Designing a minibinder for a Stenotrophomonas acyl carrier protein

A histidine sits amid leucines on a helix of this acyl carrier protein from Stenotrophomonas, with acidic residues farther along and a proline nearby. A 91-residue minibinder is modelled against this surface, touching it with its first and third helices.

Target sequence: MSALTLTQVRECIAAHLGHSVAGVGAHQRLAEDLDIDSLALHAVLLDLEEAGGVLPEPGAMAQVVTVADLHRALVADHAP

Starting binder sequence: SPREEIIRFMLDLMEQALRRLEREYRETGSEDVRELIEALRELIELIKAADASEEVERIASPGLMAVVKAVRDGDARPAIRVVREMIRELQ

All structures and all gains or losses in binding are computed predictions, unconfirmed by measurement. Each candidate makes one substitution in the incumbent, the best design so far, and is compared with it.

1. The first candidate, L13F, changes a helix 1 leucine that rests against the target's S38, L39 and H42. Is it expected to keep, gain or lose binding? It is likely to lose a great deal. No reliable binding arrangement emerges, perhaps because the aromatic ring is too bulky for this space.

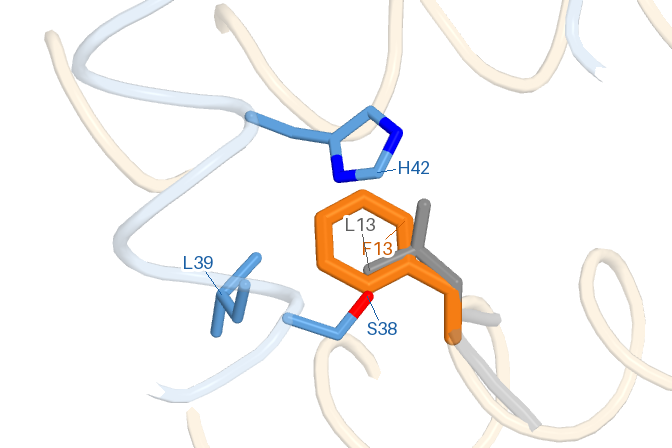
L13F laid onto the earlier design's pose beside target S38, L39 and H42, with the old side chain gray, the new one orange and target residues blue. Here and below, any dashes link polar atoms that lie close in one sampled model; only those that persist from model to model count as bonds in the text.

2. F9K replaces a binder ring that touches the target's H42, M61 and A62. Does it bring about stronger predicted binding than the incumbent's? No, binding weakens. The candidate cannot be placed with confidence. Lysine presumably gives up the ring's broad surface and brings a charge into a largely nonpolar spot.

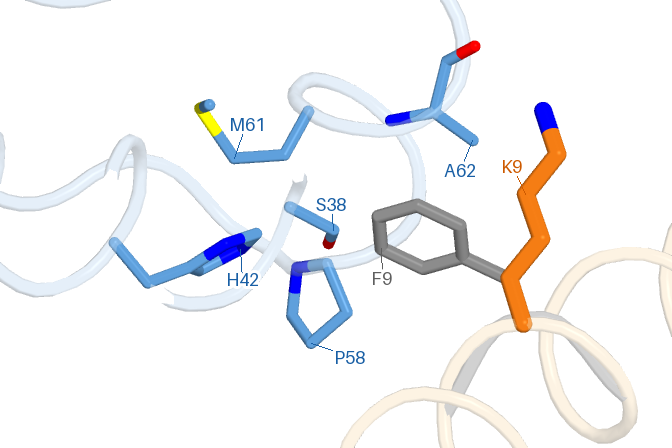
F9K laid onto the earlier design's pose, with target H42, M61 and A62.

3. I6L alters the binder isoleucine lying against the target's G59. Would this candidate outcompete the incumbent? No, it is predicted to lose by a wide margin, with its position on the target uncertain. Leucine is the same size but branches farther from the backbone, so shape may matter more here than greasiness alone.

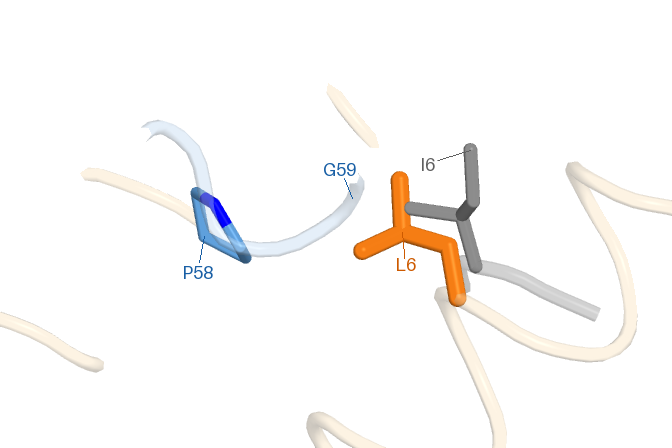
I6L near target P58 and G59.

4. L13I returns to the binder leucine beside the target's S38, L39 and H42. What is its predicted effect on binding? Positive. Isoleucine touches the same residues, and the binder's Q16 gains a hydrogen bond to S38. The different branching may seat the helix more favorably. This candidate becomes the incumbent.

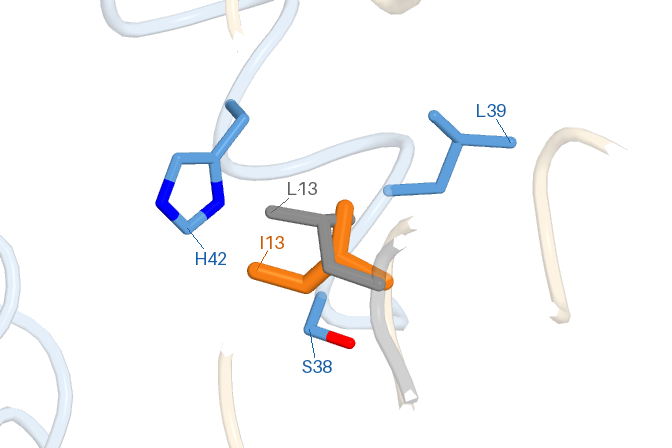
L13I with target S38, L39 and H42.

5. R20K swaps a helix 1 arginine that only grazes the target's L39. Is the binder expected to bind better with it? No, about the same. Lysine lies more fully against L39, but trading one long, positive side chain for another seems to matter little here. The incumbent keeps its arginine.

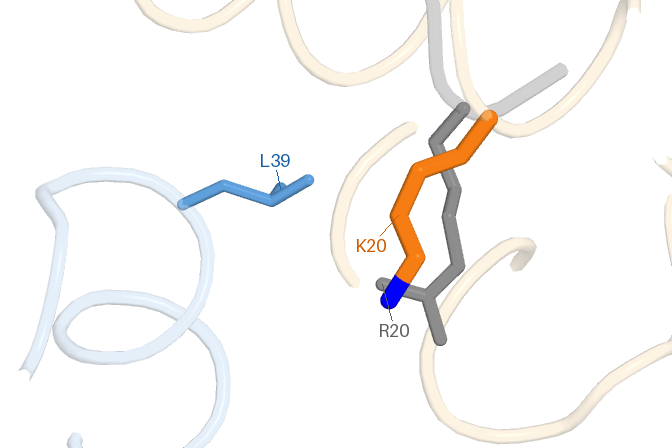
R20K beside target L39.

6. V68N changes a helix 3 valine nestled among the target's L39, H42, A43 and L46. Does it make the modelled association less stable? Yes, much less, and no dependable pose is found. Burying an amide is costly without hydrogen-bond partners, and this mostly nonpolar patch probably offers too few.

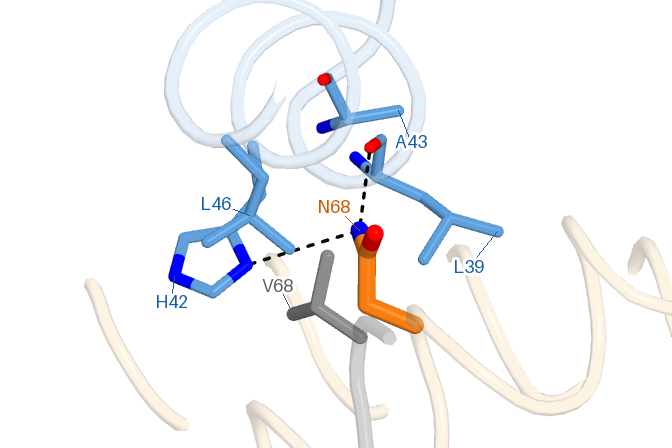
V68N among target L39, H42, A43 and L46.

7. L43F enlarges a leucine in the binder's helix 2 that has no lasting contact with the target. Should we expect binding to be kept, gained or lost? A gain is predicted. Phenylalanine makes no lasting contact either, so the contacts do not explain the result; an effect on the binder's own packing is possible. The incumbent now carries L13I+L43F.

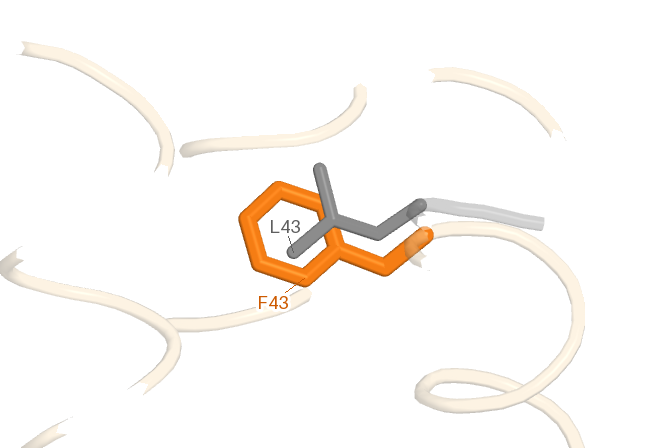
L43F, with no target residue close enough to be drawn.

8. I13Y puts tyrosine in place of the binder isoleucine touching the target's S38, L39 and H42. Does stronger predicted binding result? No, binding weakens sharply, and the arrangement of the complex is uncertain. Together with phenylalanine, this suggests that the position has no room for a ring.

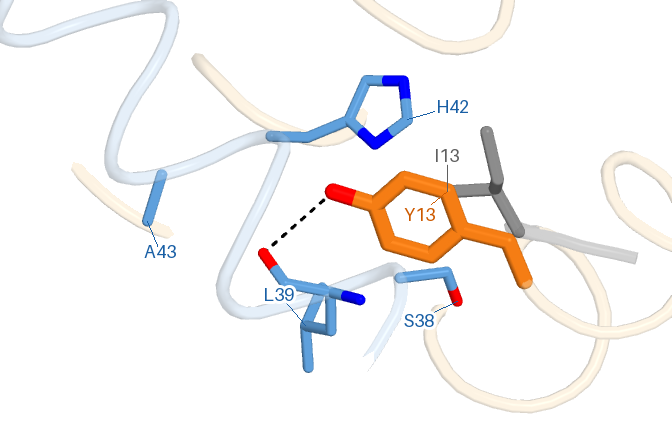
I13Y with target S38, L39, H42 and A43.

9. I13N replaces that same isoleucine, against target S38, L39 and H42, with a smaller, polar residue. Would it outcompete the incumbent? No, it is expected to fall far behind, again without a trustworthy pose. Avoiding bulk is apparently not enough: the side chain seems to need nonpolar character too.

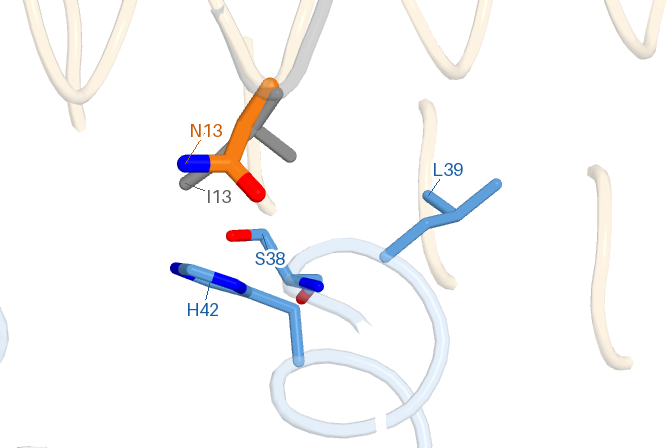
I13N with target S38, L39 and H42.

10. E57L removes a charge from the binder's helix 3, where the glutamate just brushes the target's P58. What is the predicted effect on binding? Neutral. Leucine finds no consistent contact, so its nonpolar surface probably has nothing to cover. The glutamate stays.

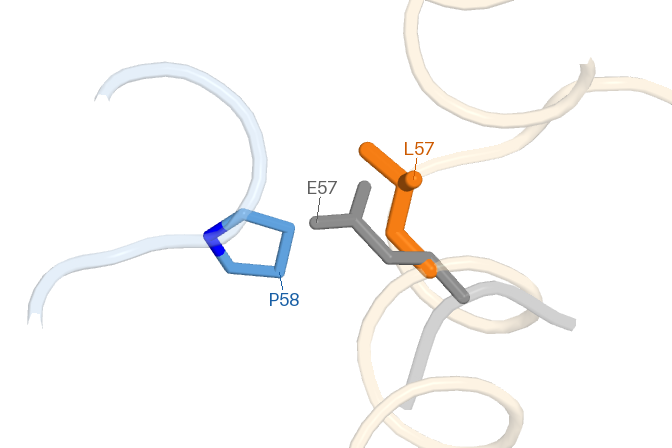
Binder substitution E57L near target P58.

11. I6W places the largest side chain where the binder's isoleucine now meets the target's P58 and G59. Is binding predicted to be better? No, far worse, and the binder's placement is in doubt. Glycine lets a partner come right up to the backbone, and such a close fit may not accommodate tryptophan.

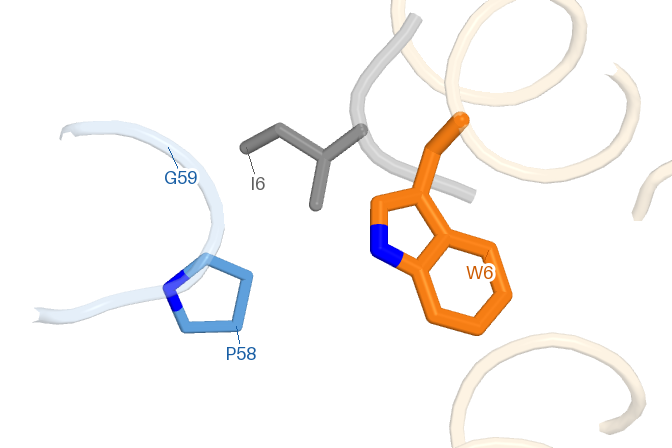
I6W near target P58 and G59.

12. V68A trims the binder valine, which in the incumbent touches the target's H42, A43 and L46. Does the modelled association become less stable? Yes, it does. Alanine only skims L39, H42 and L46, although the binder's E57 gains contact with target P58. The smaller loss than with asparagine suggests that underfilling this patch costs less than making it polar.

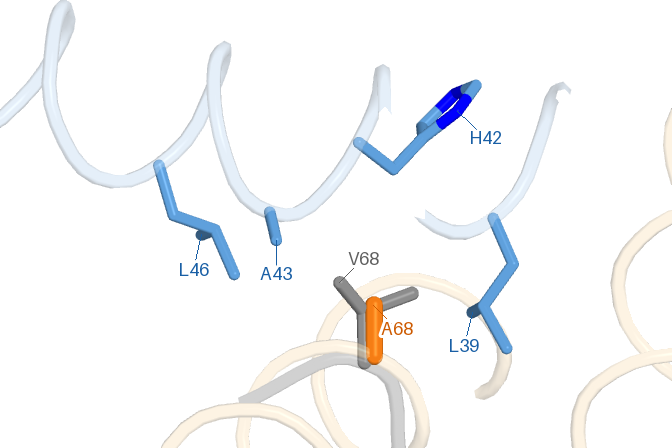
V68A with target L39, H42, A43 and L46.

13. I6R introduces a long, charged side chain for the binder isoleucine against target P58 and G59. Is it likely to keep, gain or lose binding? It is predicted to lose heavily. Arginine touches G59 but not P58, and new contacts with that proline from the binder's S61 and M65 do not compensate. All three replacements point to a need for isoleucine's compact, nonpolar shape.

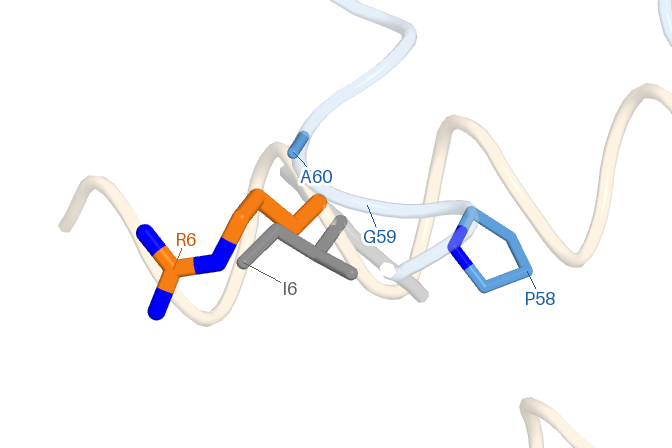
I6R with target P58, G59 and A60.

14. S61W replaces a helix 3 serine that has no persistent target contact in the incumbent. Does it bring about stronger predicted binding? Yes, much stronger. Tryptophan lies against the target's H42, L45, L55, E57, P58 and M61, and hydrogen-bonds to the backbone of P56. The binder's E57 also gains contact with P58, while its R72 loses contact with L46. The ring likely fills a hollow that serine left empty, while satisfying its own NH group. The incumbent becomes L13I+L43F+S61W.

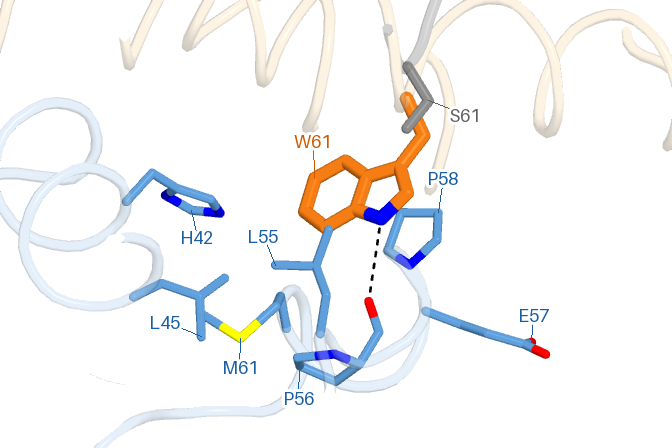
Binder substitution S61W among target H42, L45, L55, P56, E57, P58 and M61.

15. R72V shortens a binder arginine that touches the target's A43 and forms salt bridges with D47 and E50. Would this candidate outcompete the incumbent? No, it is predicted to lose badly. Valine keeps the A43 contact, and the binder's V68 picks up target L39, but both salt bridges vanish, the probable cause of the decline.

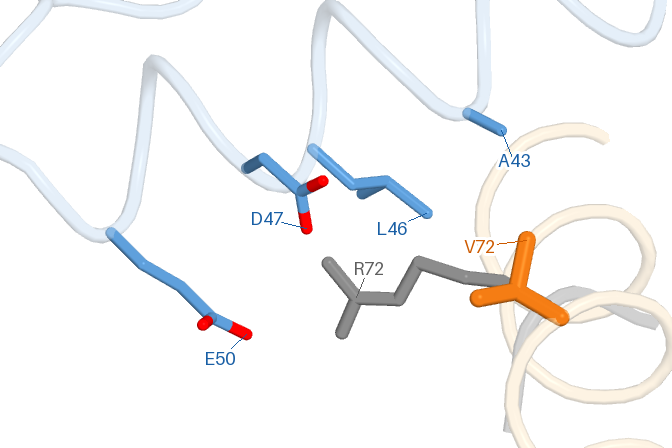
R72V with target A43, L46, D47 and E50.

16. R72W offers a large ring in place of the same arginine, with its A43 contact and its salt bridges to target D47 and E50. What is the predicted effect on binding? Strongly negative. Tryptophan reaches the target's H16, A40 and A43, and the two chains' E57 residues no longer sit close together, yet the salt bridges are again absent. Extra packing seems a poor substitute for charge pairing here.

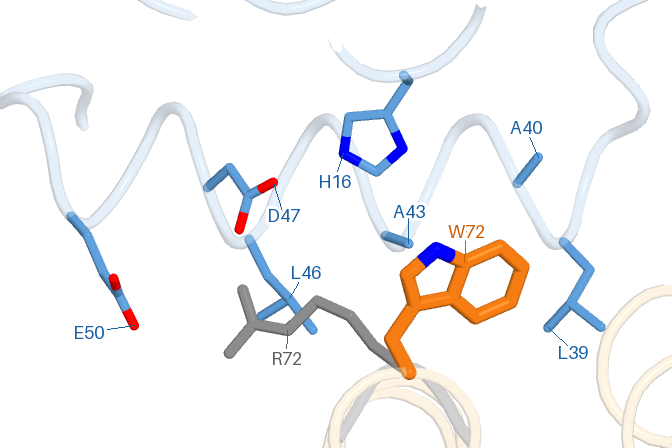
R72W with target H16, A40, A43, D47 and E50.

The best design overall is L13I+L43F+S61W. It is predicted to bind far better than the starting design, and its interface is modelled with confidence.

Final binder sequence: SPREEIIRFMLDIMEQALRRLEREYRETGSEDVRELIEALREFIELIKAADASEEVERIAWPGLMAVVKAVRDGDARPAIRVVREMIRELQ

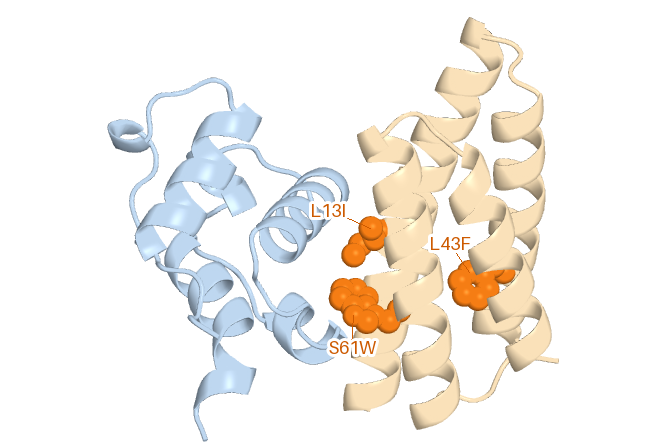
The final complex, with the target pale blue, the binder pale orange and side chains that differ from the start as orange spheres.

For this target, the predictions favor closely fitted nonpolar side chains around its H42, with positive charge facing its acidic D47 and E50. On the binder's helix 1, they favor isoleucine at 6 against target P58 and G59, phenylalanine over lysine at 9, and isoleucine at 13 against target L39 and H42. On helix 3, they favor tryptophan at 61 in the hollow by target L45, L55 and P58, valine at 68 against target A43 and L46, and arginine at 72 for the salt bridges. Phenylalanine at binder position 43 is also preferred, for no reason visible at the interface, while positions 20 and 57 are indifferent to the substitutions tried.

The predictions count against rings at 6 or 13, even the modest change to leucine at 6, polar or charged side chains at 6, 9, 13 or 68, shrinking 68, and removing the charge at 72. Added bulk appears to pay where there is space to fill.